Side-chain swaps in a minibinder against Kv channel-interacting protein 4

The target is Kv channel-interacting protein 4 from Apocrita, or possibly one domain of it: MQDDEKQPPYIFPERLSSLTCQTGFSKDEIRKLYRAFKQHCPRGAVTTNDLKPAYAKLFPLGDPAKYTQIVFNTFDKDRDGIVSFGDLLTEISLIANGDVDEKLSWIFRFYDLNGDGYITRKEMLVIISAIYEMLHNGQTIQRMVNRHVDKVFEKMDVDKDGVISQEEFMNSCKNVQ

The starting design is a minibinder of 76 residues: MSRLERKRRRAQELFRRYLRVEKNEEKKEELMEEVKEEIKEVSDFRKLDSPEEIAHNVALFFFYNLIYIMLLLDSN

Here is the predicted structure of the unmutated complex.
Amino acid sequence: MQDDEKQPPYIFPERLSSLTCQTGFSKDEIRKLYRAFKQHCPRGAVTTNDLKPAYAKLFPLGDPAKYTQIVFNTFDKDRDGIVSFGDLLTEISLIANGDVDEKLSWIFRFYDLNGDGYITRKEMLVIISAIYEMLHNGQTIQRMVNRHVDKVFEKMDVDKDGVISQEEFMNSCKNVQ
Amino acid sequence: MSRLERKRRRAQELFRRYLRVEKNEEKKEELMEEVKEEIKEVSDFRKLDSPEEIAHNVALFFFYNLIYIMLLLDSN
């Protein structure tokens, strides 16, 4: 009934005006992107299975599955396994046009894998290991990765409680600039 | 060479340099500036014509920001 072919979400006129204000894209640009988006995601929403082939083309010699999931999770705030076109554009506008606080908060969410407001050493190692798997960059570099993670925690974990809070992350990244 | 291949080779190059960079502050600073320029490049979505290219740039945004932040903290 609202289902033309596969029950896709679509852009209502009020979303289009809101998106132009939020992203700085014109209405025509957003319409062009939406048409291209529908061709690749005919249901009108993105899942991890939509991203995996794209990332496999970017890095074909490794396994991007873990990295893909981590990136997807930063967009899928509700953890329901789907990201609408509007949500996608809203999040990428933070990449393009967000201020320092907005960008750092978004990057913190990428590292904070379970969303509890803290980055653990294990979470940082998972992310770096996912990059290794994606890049296929040599099997013997894990000690160097561990050393770099240790150094980050030494400097960011101000109260030495074994985790990095969002406040510690934001302060460390802004103050060193 | 395609845009995709250039993005791939650049990302791999910068990651390898990051893993090998040691206590040479001049090389760290040079690498940080190159990574900062890549972050700016992948953040410009207005040039992109497809959702696939957008997806690639999102992946590279997080990737390059990881490298940059690690270098920034290592340099004090």

The site is a long, largely hydrophobic surface formed by the target's helices. It runs from Phe37 and His40, past Tyr55, Tyr67, Trp106 and Tyr111, to Val152 and Phe169, with polar residues such as Lys57, Glu91 and His148 along the way. The binder lays its third helix along this surface, while its first helix reaches the target around Leu58 and Tyr132.

Every structure and binding outcome described here is computed, not measured. Each mutant is made from the best design so far, called the reference, and is compared with it. Swaps always name binder residues.

1. Ala55→Leu enlarges a third-helix residue whose backbone forms a hydrogen bond with target Tyr55. For the binder carrying this swap, the predicted association with the target is disfavored relative to the reference, and alanine stays. The mutant cannot be placed reliably on the target, so there are no new contacts to explain the loss.

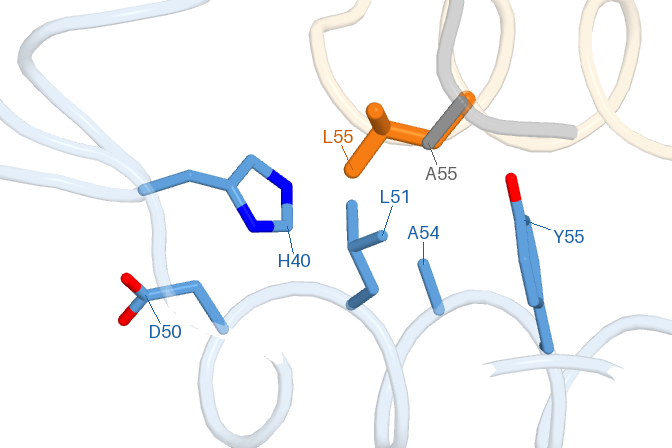
Ala55→Leu, with the old side chain in gray, the new one in orange, and target residues including Leu51, Ala54 and Tyr55 in blue. Throughout, dashed lines are the polar contacts of just the one model drawn; the discussion ignores those that don't recur across predictions.

2. Arg46→Asp reverses the charge of a loop residue that rests against target Phe25. The variant is predicted to bind far less strongly and is set aside. Its position on the target is uncertain. One possible cause is that the short, negative aspartate loses arginine's reach and is repelled by nearby target Glu29.

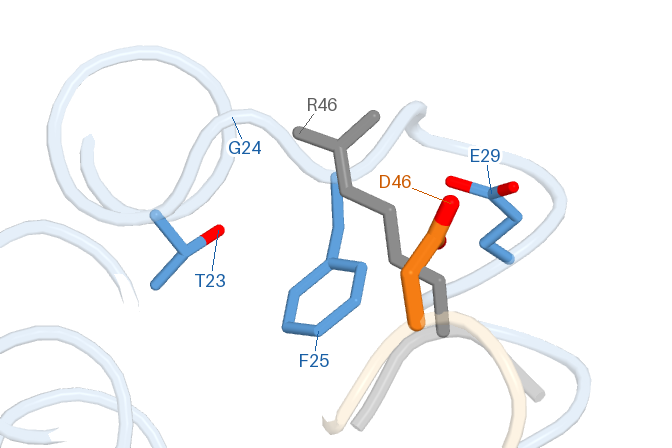
Arg46→Asp, overlaid on the reference pose, with target Thr23, Gly24, Phe25 and Glu29.

3. Asn65→Ser shortens a third-helix side chain that touches target Ile107. Introduced into this binder, the swap is a predicted setback for binding, so asparagine remains. No dependable arrangement of the complex emerges, but serine may be too short to cover the isoleucine as asparagine does.

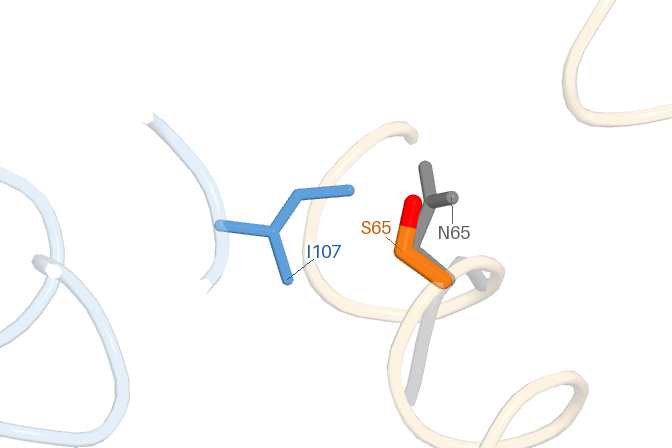
Asn65→Ser beside target Ile107.

4. Ile69→Pro replaces a third-helix residue that lies against target Phe169 and Cys173. The computed association is heavily disfavored relative to the reference, which keeps isoleucine. The mutant has no well-defined binding geometry. Proline lacks the amide hydrogen needed for helical hydrogen bonding, so it probably distorts the main binding helix as well as removing a hydrophobic contact.

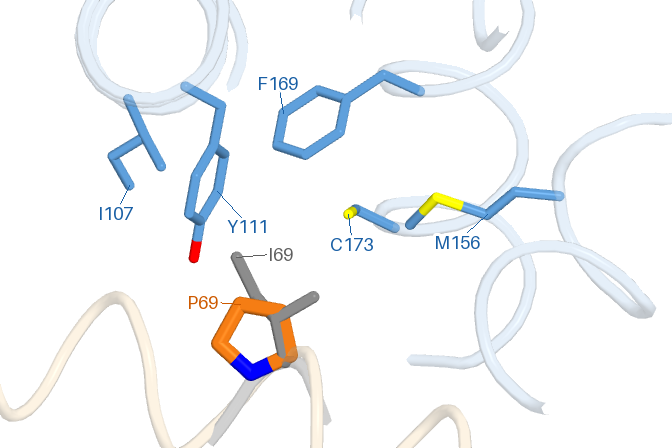
Ile69→Pro among target Met156, Phe169 and Cys173.

5. Leu4→Tyr puts an aromatic ring near the start of the first helix, where leucine meets target Lys57 and Leu58. The variant is expected to bind less strongly and is dropped. Its placement is too uncertain to assign contacts, though the larger, more rigid tyrosine may fit this patch less well than leucine.

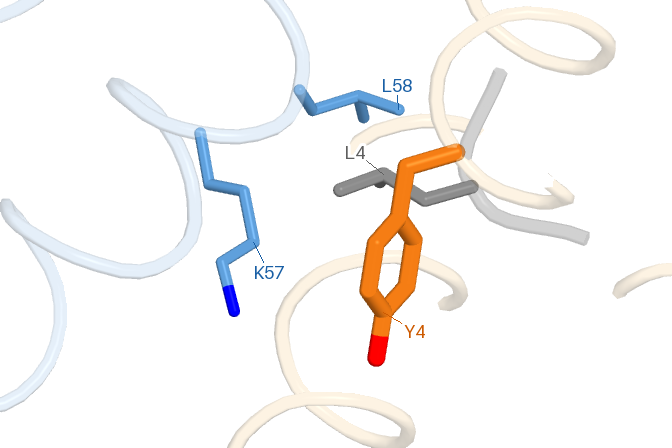
Leu4→Tyr next to target Lys57 and Leu58.

6. Pro51→Phe alters the beginning of the third helix, where proline touches target Ala36, Phe37 and His40. The swap is a large predicted improvement for binding, and the mutant becomes the reference. Phenylalanine keeps the contact with target His40 and extends to Cys41, Val46, Asp50 and Leu51. The ring probably fills a partly hydrophobic recess that proline cannot reach. Elsewhere, binder Arg46 gains a contact with target Glu29, while binder Ile54 leaves target Ile92.

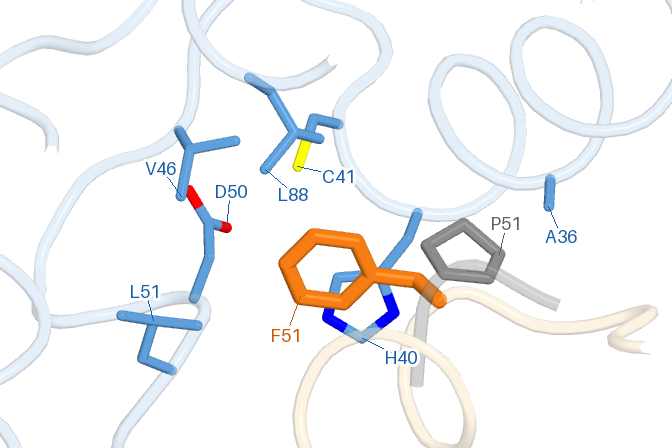
Pro51→Phe with target His40, Cys41, Val46, Asp50 and Leu51.

7. Ala55→Leu is now made with Phe51 one helical turn away in the binder. Here alanine touches target Tyr55 and bonds to it through the backbone. The predicted association is on par with the reference, and the swap is not kept. Leucine preserves those interactions and adds target Leu51 and Ala54, while binder Phe51 shifts its contacts and binder Arg8 loses some. Gains and losses may cancel. Comparison with mutant 1 shows that a swap's effect can depend on its neighbors.

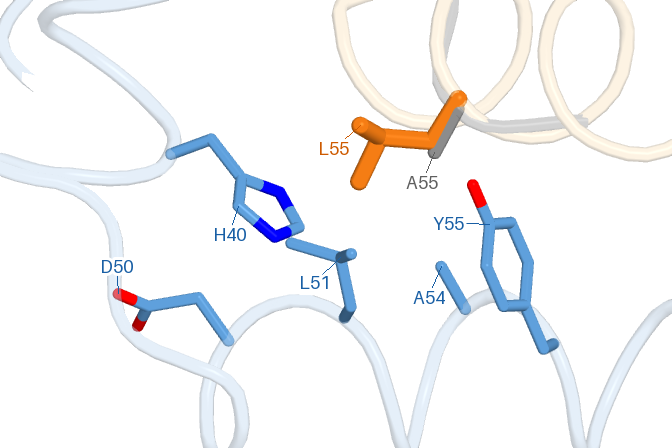
Ala55→Leu with target His40, Asp50, Leu51, Ala54 and Tyr55.

8. Phe62→Trp enlarges a ring in the middle of the third helix, set among target Val71, Thr74, Trp106 and Phe110. The variant is predicted to bind less strongly, so the reference stands. Tryptophan retains these neighbors, adds target Ile107 and forms a hydrogen bond with target Glu91. The contacts do not explain the loss, although the bulkier ring may strain the fit.

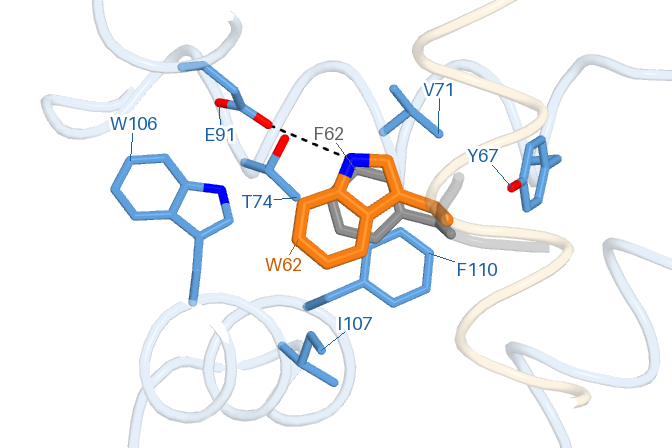
Phe62→Trp among target Thr74, Glu91, Trp106, Ile107 and Phe110.

9. Leu66→Glu introduces a charge where the third helix touches target Tyr111. In this binder, the swap is a computed improvement for binding and is carried forward with Phe51. Glutamate forms hydrogen bonds with target Tyr111 and His148 and also lies against target Ile128 and Ile131. It probably suits this mixed environment because its carboxylate finds polar partners while its methylene groups cover nonpolar surface. Elsewhere, binder Ala59 and Leu60 gain contact with target Phe59 as binder Arg8 loses it.

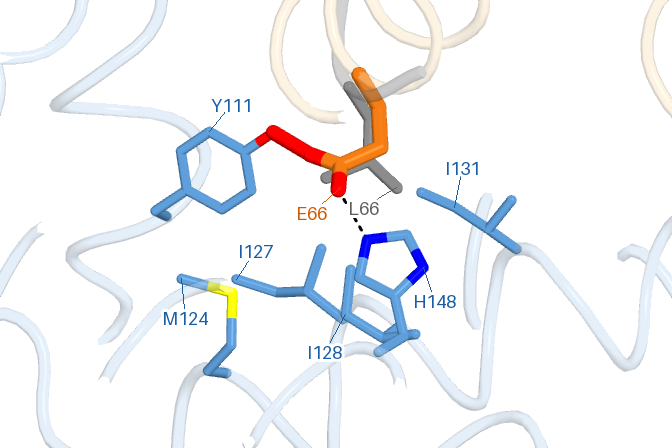
Leu66→Glu with target Tyr111, Ile128, Ile131 and His148.

10. Leu73→Ile moves the branch point of a side chain near the end of the third helix, beside target Val152, Lys155 and Met156. The modelled association matches that of the reference, and leucine is retained. Isoleucine still meets target Val152 and Lys155 but no longer reaches Met156, which suggests that this position tolerates some variation in hydrophobic shape.

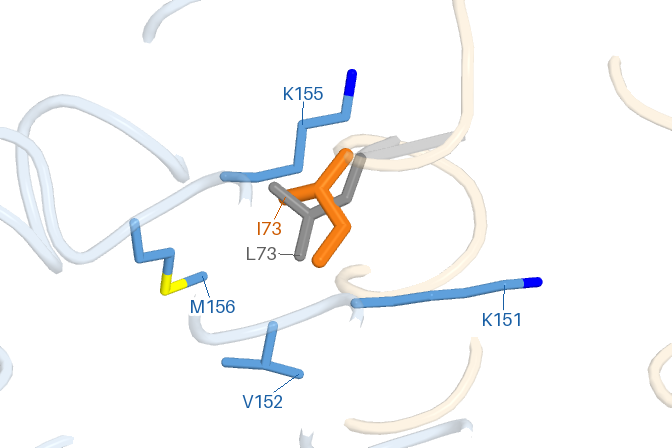
Leu73→Ile near target Lys151, Val152, Lys155 and Met156.

11. Phe62→His puts a smaller, more polar ring where phenylalanine now contacts target Thr74, Trp106 and Phe110. The variant is expected to bind less strongly and is discarded. Histidine stays against the target's Trp106 and Phe110 but loses Thr74 and makes no hydrogen bond to the target. It probably pays the cost of burying polar atoms without compensation.

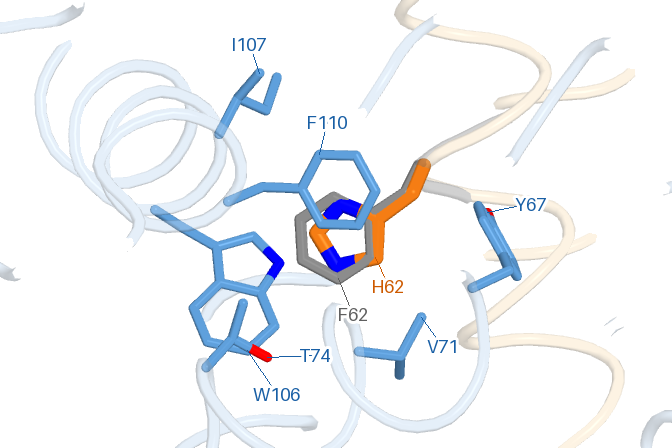
Phe62→His among target Val71, Thr74, Trp106 and Phe110.

12. Phe15→Ile + Ala59→Val changes the first and third helices together. Binder Phe15 touches target Tyr132 and Leu135, while binder Ala59 touches target Tyr55 and Phe59 and has a backbone hydrogen bond with target Tyr67. The pair is a predicted setback for binding, and neither swap is kept. Isoleucine trades target Tyr132 for Phe59, and valine touches target Tyr67 but loses the hydrogen bond. Either the missing ring or the added bulk could be responsible, since neither is tested alone.

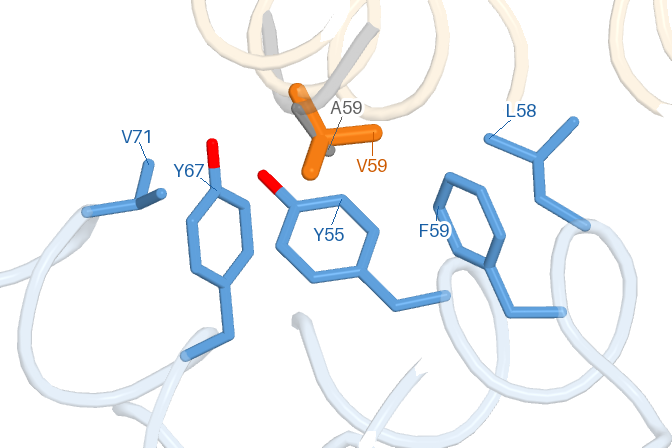
Ala59→Val with target Tyr55, Phe59 and Tyr67.

13. Leu72→Ala trims a residue near the binder's C-terminus that leans on target Val176. The predicted association is about level with the reference, which is unchanged. Alanine still reaches the same valine, so the rest of the leucine side chain appears to contribute little.

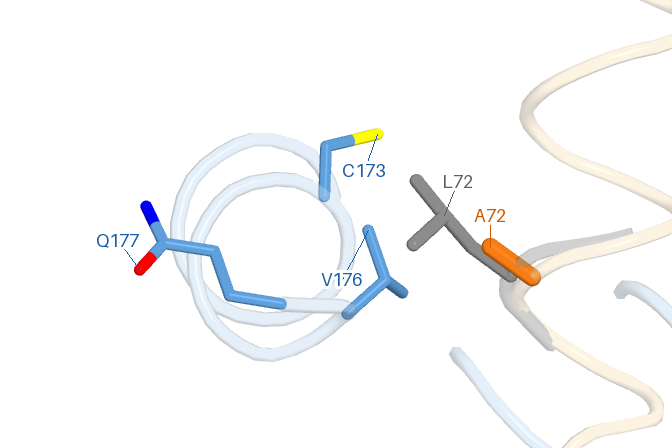
Leu72→Ala beside target Cys173, Val176 and Gln177.

14. His56→Ala removes a third-helix ring that touches target Ala54 and Leu58 and forms a hydrogen bond with the Ala54 backbone. The variant is computed to bind less strongly, so histidine stays. Alanine keeps only target Leu58, and binder Arg8 also loses its bond to the backbone of target Lys57. Histidine probably helps to align both binder helices against this stretch of the target.

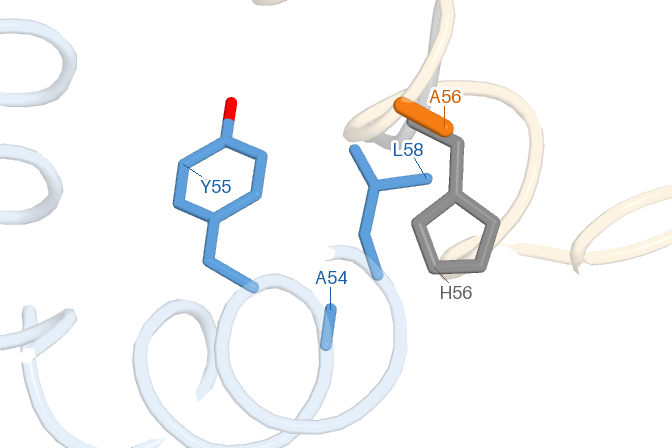
His56→Ala with target Ala54, Tyr55 and Leu58.

15. Phe62→Tyr + Glu66→Phe alters adjacent turns of the third helix. Binder Phe62 sits against target Thr74, Trp106 and Phe110, while binder Glu66 bonds with target Tyr111 and His148 and touches Ile128 and Ile131. Together the swaps are a predicted improvement for binding, and this mutant becomes the reference. Tyrosine forms hydrogen bonds with target Thr74, Glu91 and Trp106 and lies against Ile107 and Phe110. The new phenylalanine gives up glutamate's hydrogen bonds but covers target Tyr111, Ile128 and Ile131, while binder Tyr18 now touches target His148. A well-partnered hydroxyl and a readily buried ring are both plausible gains, but their contributions cannot be separated.

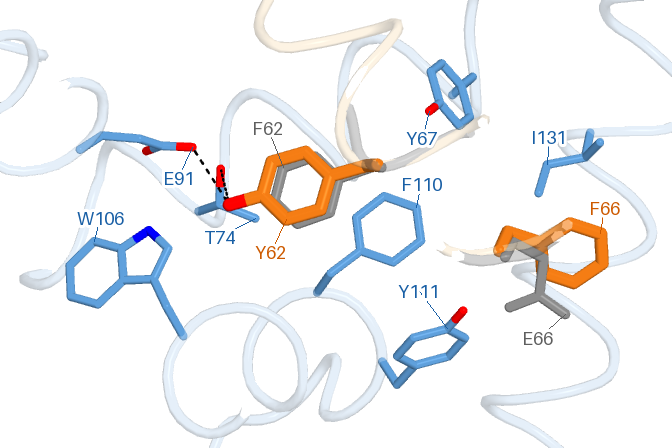
Phe62→Tyr + Glu66→Phe with target Thr74, Glu91, Trp106, Tyr111 and Ile131.

16. Leu19→Met places a more flexible chain in the first helix, where leucine contacts target Tyr132 and His136. For the binder carrying it, the predicted association is on par with the reference, and leucine is kept. Methionine touches only target His136, which suggests that the contact with Tyr132 from this position matters little.

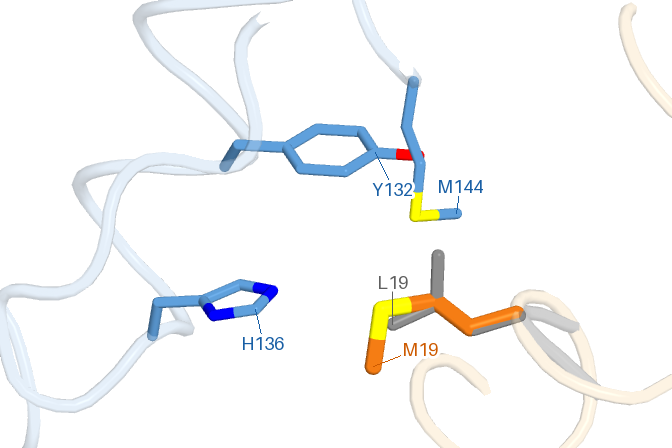
Leu19→Met near target Tyr132, His136 and Met144.

The best design overall is mutant 15, which is predicted to bind far better than the starting design and has a confidently modelled interface. It differs from the start by Pro51→Phe + Phe62→Tyr + Leu66→Phe, the last reached by way of glutamate.

Its sequence is: MSRLERKRRRAQELFRRYLRVEKNEEKKEELMEEVKEEIKEVSDFRKLDSFEEIAHNVALFYFYNFIYIMLLLDSN

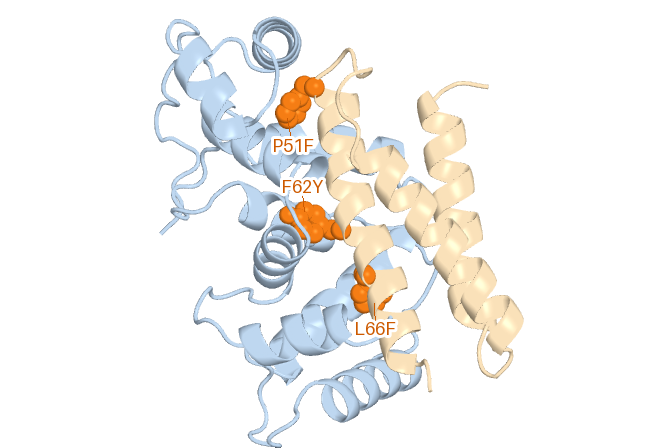
The final complex, with the target in pale blue, the binder in pale orange, and the side chains that differ from the start as orange spheres.

The predictions favor an unbroken binder helix along the target's hydrophobic surface, with positions 51, 62 and 66 carrying much of the fit. The clearest preference is for phenylalanine at 51, reaching target His40, Val46 and Leu51. Position 62 favors a six-membered aromatic ring over tryptophan or histidine, and in the best design a tyrosine there bonds with target Thr74, Glu91 and Trp106. Position 66 favors a side chain that spans target Tyr111, Ile128 and Ile131, either glutamate with its hydrogen bonds or phenylalanine, which is tested only alongside binder Tyr62.

Around this core, the predictions favor keeping the binder's His56 for its bond to the target backbone, Arg46 near target Glu29, Asn65 against target Ile107, and the aliphatic Leu4 and Ile69. Binder positions 19, 72 and 73 tolerate the nonpolar swaps tried, and position 55 accepts leucine, without benefit, once Phe51 is present. The predictions weigh most heavily against aspartate at 46 and proline at 69. They also disfavor tyrosine at 4, alanine at 56, serine at 65, and isoleucine at 15 combined with valine at 59.